# Nanobody substitutions against a cupredoxin domain-containing protein

The target is a cupredoxin domain-containing protein from Actinomycetes.

Target sequence: MTSAQAGGAGSASVSSTTITIADFAYGTPVTVVPGGTVTVINNDDVPHTVTSDGPGVFDVNIGPGDTVTFAAPTESGSYDFHCSYHPNMHGSLVVQGQ

Starting nanobody, numbered sequentially along the chain: QVQLQESGGGSVQAGGSLRLSCVASGSISDIAMMDWYRQAPGKQRELVAGITRRGSAIYGDFVKGRFTISRDNAKNTVYLQMDSLKPEDTAVYYCAALHWSRYSSDKVYWGHGTQVTVSS

Predicted complex (target, then binder):
Amino acid sequence: MTSAQAGGAGSASVSSTTITIADFAYGTPVTVVPGGTVTVINNDDVPHTVTSDGPGVFDVNIGPGDTVTFAAPTESGSYDFHCSYHPNMHGSLVVQGQ
Amino acid sequence: QVQLQESGGGSVQAGGSLRLSCVASGSISDIAMMDWYRQAPGKQRELVAGITRRGSAIYGDFVKGRFTISRDNAKNTVYLQMDSLKPEDTAVYYCAALHWSRYSSDKVYWGHGTQVTVSS
Repeated sequence: MTSAQAGGAGSASVSSTTITIADFAYGTPVTVVPGGTVTVINNDDVPHTVTSDGPGVFDVNIGPGDTVTFAAPTESGSYDFHCSYHPNMHGSLVVQGQ
Repeated sequence: QVQLQESGGGSVQAGGSLRLSCVASGSISDIAMMDWYRQAPGKQRELVAGITRRGSAIYGDFVKGRFTISRDNAKNTVYLQMDSLKPEDTAVYYCAALHWSRYSSDKVYWGHGTQVTVSS
């Protein structure tokens, strides 16, 4: 049973957003504040990347079993990304805040 | 350094089957994944199938269950069983290996390719 929360208590989750990679998939889109820290956990036994579809926005390599972080874009919007090694892997990062 | 040698290409009638092989040698302990790509004249190279060291497989959308990738780790060999072949499958098929380690740059190694020709 969930408790009601006071108005300011529920906002901390946007600072610790995590993309979890498993079975050659990124999962559902995550939401992060502009410039917020994105954590990427690679649970597969092969390397993956989180590479923005738009050129030069982000490109992060994550080894098998590794965890890395990167800074989200500073402009709000939806940022599609892919894996440079595995063309059928697609995901989205939603940047929004105030 | 990784060397890849493809074999098994050739000519076949539509509806037929071929089995491609790719033998890896050299610094093979750091191969994370092995793939088959193909390239037809005037087209970009496209992923056909890939397989991890543990045997998890992925396939290009056009495969639609007609091809099966497998591996024999004792022989450092990856196979592509190609069934129900169509003239559209005519291409050069390339073996590729993703070499990755925590202590060196990643690199993709390519074989020289093997021709597959499917006649109607």

All structures and binding outcomes here are computed predictions, and none is measured in an assay.

## D106P

Problem: Is predicted binding impaired by D106P in the binder's CDR3?

Solution: Not at all; it is enhanced, and this mutant becomes the incumbent, the design on which further substitutions are made. Aspartate hydrogen-bonds to target Y85 and rests against it. Proline gives up the bond but lies against both Y85 and P47 of the target, suggesting that a nonpolar ring suits this patch better than a charge. Elsewhere, binder M33 gains contact with target V46, while binder L47 leaves target P87.

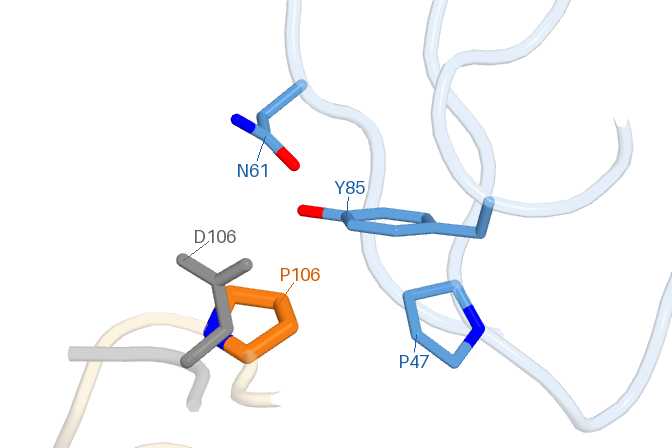
D106P is shown with the old side chain in gray, the new one in orange and target P47, N61 and Y85 in blue. In every panel, a dashed line is a polar contact in that particular model; the text goes by what most predictions agree on, which may be fewer bonds.

## W100I

Problem: Does the W100I mutant show enhanced predicted affinity over the incumbent?

Solution: No, it is greatly diminished. The CDR3 tryptophan lies against target P47 and P64, whereas the mutant cannot be placed on the target with confidence. Prolines often pair well with aromatic faces, and isoleucine probably makes a poor replacement for the broad indole.

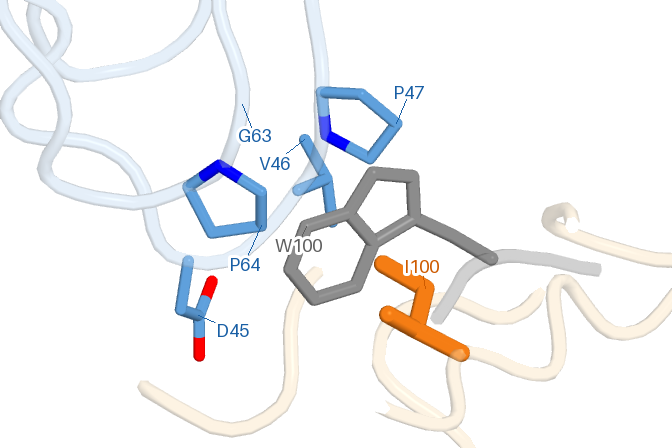
W100I is shown with target V46, P47, G63 and P64.

## I58L and W100F

Problem: Do I58L and W100F together improve predicted binding to the target?

Solution: No, they make it worse. In CDR2, leucine keeps the contact with target F24, and in CDR3, phenylalanine still meets target P47 and P64. These unchanged partners do not explain the decline, and either substitution could be responsible.

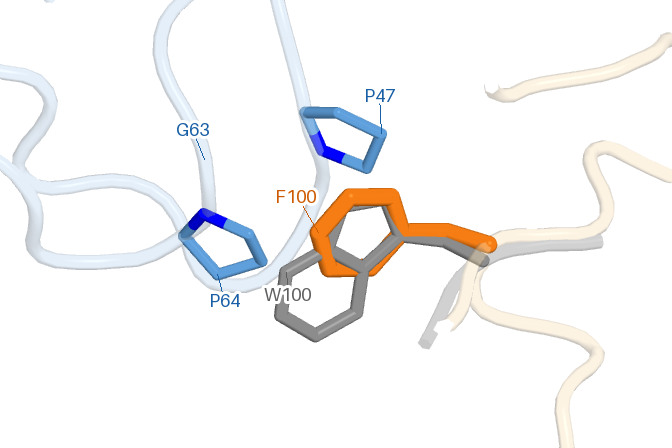
W100F is shown with target P47, G63 and P64.

## W100I and R102V

Problem: Is modelled binding impaired by W100I with R102V?

Solution: Yes, severely. These CDR3 substitutions remove the indole lying on target P47 and P64 and the positive charge paired with target D66. No reliable arrangement of the complex emerges. W100I alone already fares very poorly, so the cost of the valine cannot be judged.

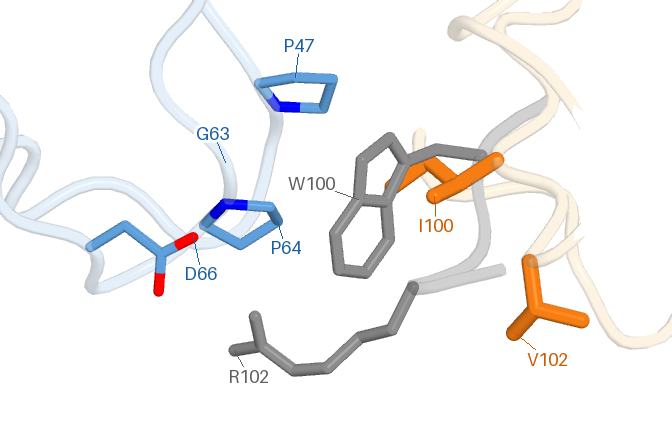
W100I and R102V are shown with target P47, G63, P64 and D66.

## T52R and R102Y

Problem: Does the mutant carrying T52R and R102Y show higher computed affinity than the incumbent?

Solution: No, far lower. In the incumbent, CDR2's T52 nestles against target F24 and V46, and CDR3's R102 forms a salt bridge with target D66. Arginine may be too bulky at position 52, and tyrosine lacks the charge for the bridge, but the mutant's placement is too uncertain to confirm either explanation.

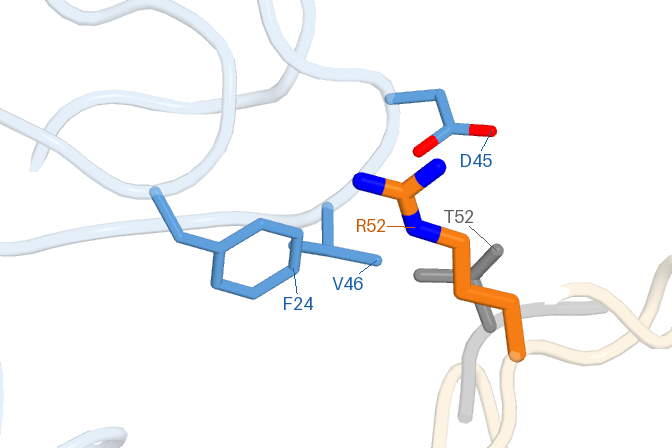
T52R is shown with target F24, D45 and V46.

## Y59H and R102A

Problem: Are Y59H and R102A expected to improve binding?

Solution: No, they weaken predicted binding. CDR2 position 59 has no lasting contact with the target as either tyrosine or histidine. Alanine at binder position 102 loses the salt bridge to target D66 and puts nothing in its place. That loss is a plausible cause, although the substitutions are not tested separately.

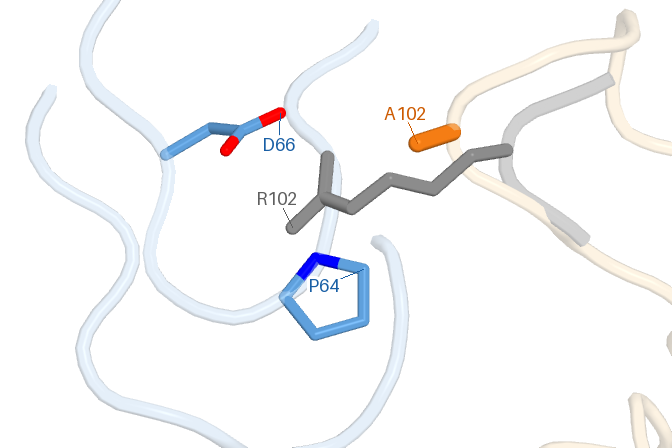
R102A is shown with target P64 and D66.

## M33S

Problem: Is predicted binding impaired by M33S in CDR1?

Solution: No, it is roughly preserved, and the incumbent keeps M33. Methionine touches target F24, V46 and H86, while serine reaches only V46. In exchange, binder D35 hydrogen-bonds to target H86, binder L47 settles against that histidine, and binder A32 meets target P47. Binder P106, however, loses target Y85. The shorter side chain seems to let other residues approach, with gains and losses about cancelling.

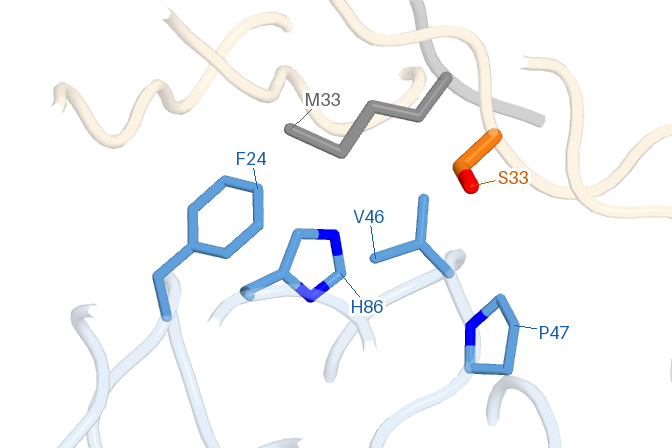
M33S is shown with target F24, V46, P47 and H86.

## W100I and P106T

Problem: Does combining W100I with P106T enhance modelled affinity over the incumbent?

Solution: No, it is diminished. Here isoleucine does reach the tryptophan's target partners, P47 and P64. Threonine keeps target Y85 but loses the proline's contact with target P47. Both changes may thin the packing of CDR3, though the contacts leave unexplained why the pair suffers less than W100I alone.

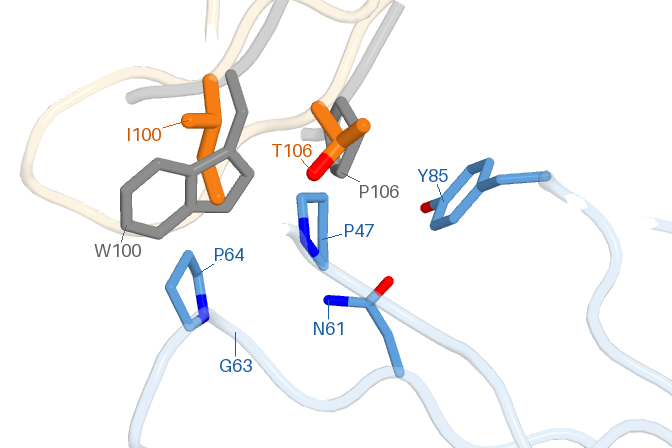
W100I and P106T are shown with target P47, G63, P64 and Y85.

## T52V and R102N

Problem: Do T52V and R102N improve computed binding to the target?

Solution: No, they make it much worse. Valine resembles threonine in size but removes a hydroxyl beside target F24 and V46. Asparagine is short and neutral, so it cannot reproduce arginine's salt bridge to target D66. Without a trustworthy model of this complex, the role of each change remains open.

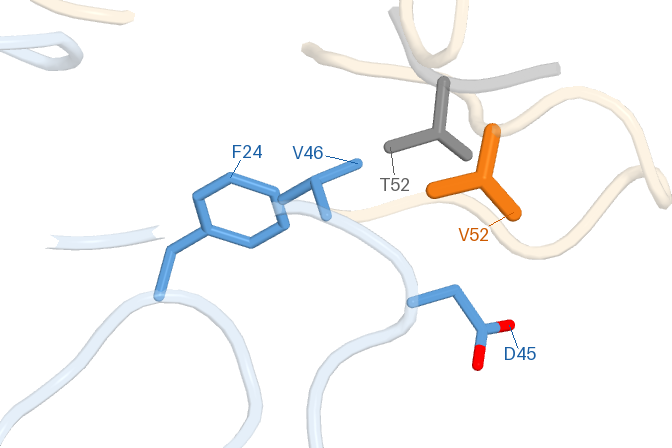
T52V is shown with target F24, D45 and V46.

## I58R and Y59K

Problem: Is predicted binding impaired by I58R with Y59K?

Solution: Yes, it is impaired. Binder position 58 still touches target F24, and position 59 still has no steady partner, so the contacts offer no clear cause. A flexible, charged arginine may suit the phenyl ring less well than isoleucine does, but the lysine could also contribute.

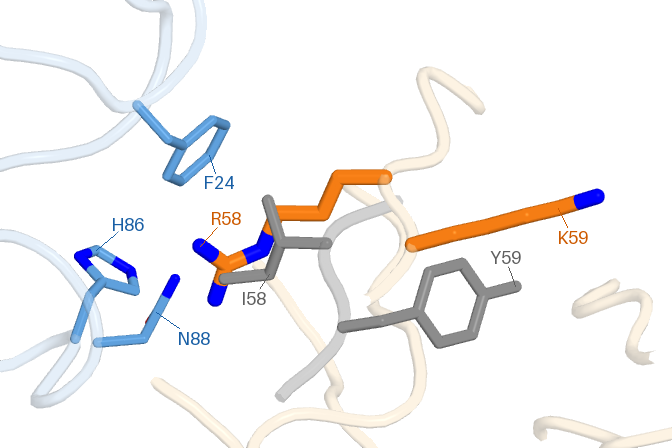
I58R and Y59K are shown with target F24, H86 and N88.

## R54P and I58L

Problem: Does the mutant with R54P and I58L show enhanced predicted affinity over the incumbent?

Solution: No, it is reduced. R54 in CDR2 forms a salt bridge with target D45, which proline only grazes. Binder L58 retains the contact with target F24. Losing the charge pair and constraining the loop could both matter, although a cost from the leucine cannot be excluded.

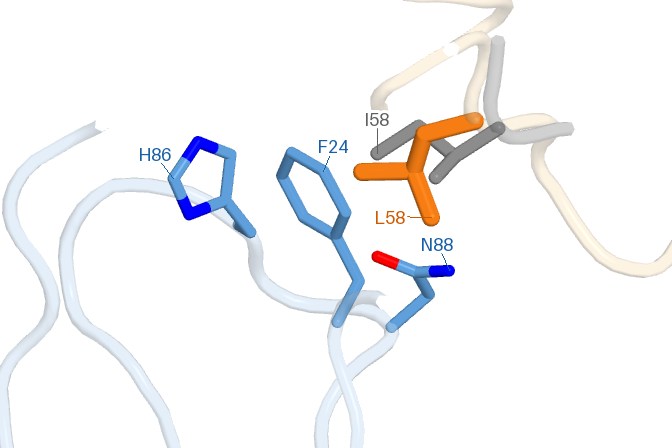
I58L is shown with target F24, H86 and N88.

## P106L

Problem: Does P106L improve modelled binding to the target?

Solution: No, it makes it worse. Like threonine at this CDR3 position, leucine touches target Y85 but misses target P47. Being nonpolar is apparently not enough: proline's compact ring or restricted backbone may be what lets it meet both residues.

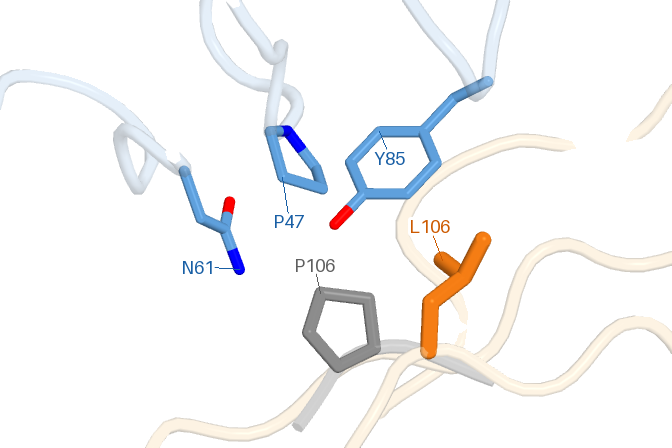
P106L is shown with target P47, N61 and Y85.

## I58V and Y59L

Problem: Is computed binding impaired by I58V with Y59L?

Solution: Yes, it is weakened. Valine keeps the contact with target F24, and leucine, like the tyrosine it replaces, finds no consistent partner. Binder T52 even gains contact with target D45. These contacts do not account for the decline, though valine does offer the target's ring less nonpolar surface than isoleucine.

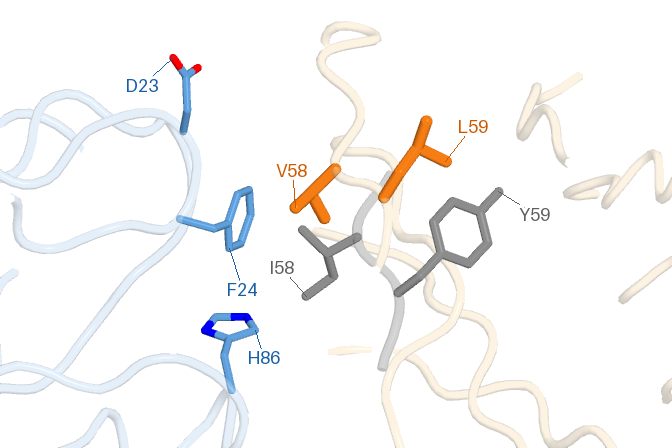
I58V and Y59L are shown with target D23, F24 and H86.

## M33A and T52S

Problem: Does the mutant carrying M33A and T52S show enhanced predicted affinity over the incumbent?

Solution: Yes, greatly enhanced, and it becomes the incumbent. In CDR1, alanine keeps target V46 while giving up F24 and H86. In CDR2, serine keeps target F24, loses V46 and gains a hydrogen bond to target D45. Binder D35 now hydrogen-bonds to target H86 and presses against it, and framework L47 joins it at that ring.

As with M33S, removing methionine's bulk seems to open access to the histidine. That mutant was roughly neutral, however, so the gain here could come from alanine, from S52 or from their combination.

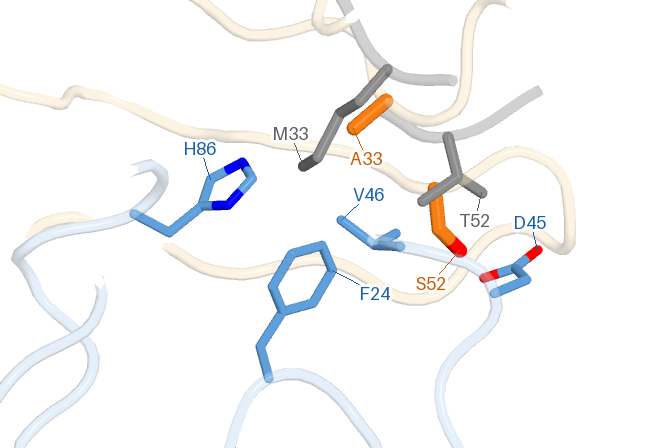
M33A and T52S are shown with target F24, D45, V46 and H86.

## D35S

Problem: Does D35S in CDR1 improve predicted binding to the target?

Solution: No, it makes it worse. Serine loses both the hydrogen bond and the packing with target H86, and binder L47 also parts from that histidine. Aspartate's longer reach and its carboxylate, a good hydrogen-bond acceptor, probably help hold this part of the interface together.

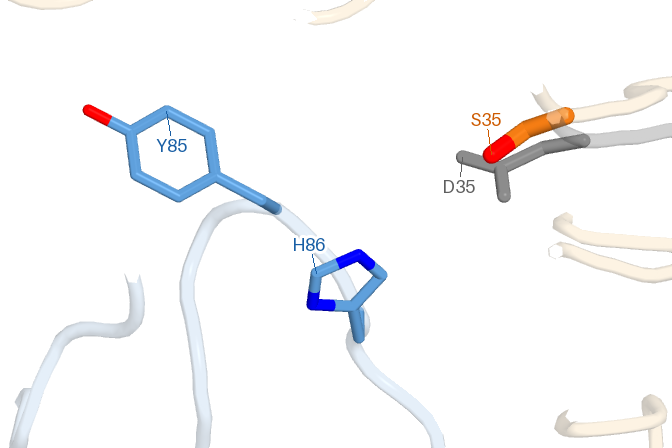
D35S is shown with target Y85 and H86.

## P106D and K107Y

Problem: Is modelled binding impaired by P106D with K107Y in CDR3?

Solution: Yes, severely. Aspartate loses proline's contacts with target P47 and Y85 without recovering its original hydrogen bond, and binder position 107 has no stable partner before or after. Binder D35 stops packing against target H86, and binder L47 leaves target N88. New contacts from binder I58, W100 and V108 to target H86, I62 and Y85, respectively, apparently do not compensate. The outcome fits the other replacements of proline, though K107Y may share responsibility.

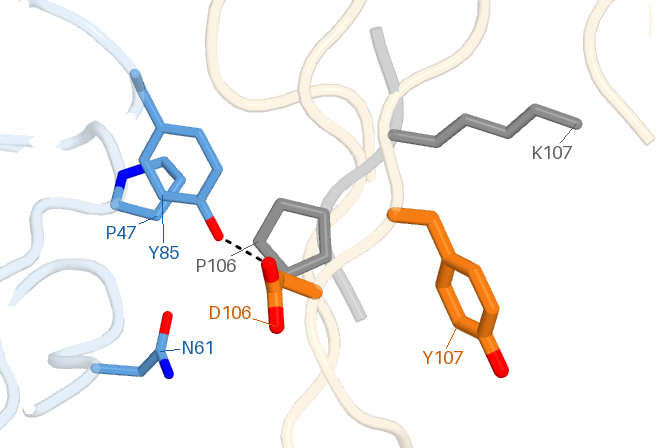
P106D and K107Y are shown with target P47, N61 and Y85.

## What this target wants from a binder

The best design carries M33A, T52S and D106P. It is predicted to bind far better than the starting nanobody, with moderate confidence in the modelled interface.

Final sequence: QVQLQESGGGSVQAGGSLRLSCVASGSISDIAAMDWYRQAPGKQRELVAGISRRGSAIYGDFVKGRFTISRDNAKNTVYLQMDSLKPEDTAVYYCAALHWSRYSSPKVYWGHGTQVTVSS

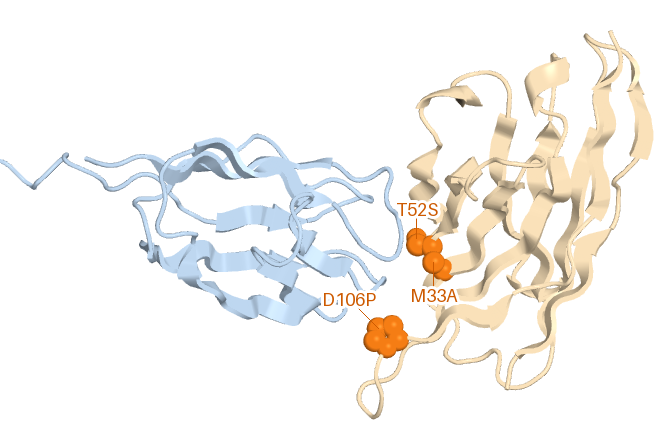
The final complex is shown with the target in pale blue, the binder in pale orange and the side chains changed from the start as orange spheres.

The predictions favor rings in CDR3 against the target's nonpolar loop surfaces: tryptophan at 100 over target P47, G63 and P64, and proline at 106, alongside binder L98, on target P47 and Y85. They also favor keeping isoleucine at binder position 58 against target F24, N88 and M89, and arginines facing acids, with binder R54 at target D44 and D45 and binder R102 at target D66. Support for these last three positions comes only from double mutants.

Small side chains are favored as a pair at binder positions 33 and 52, with alanine on target V46 and serine reaching target F24 and D45. In that setting, the predictions prefer aspartate at binder position 35 to engage target H86, with framework L47 alongside.

They argue against shrinking binder W100, replacing P106 or shortening D35, and against combinations that remove either arginine's charge or alter I58.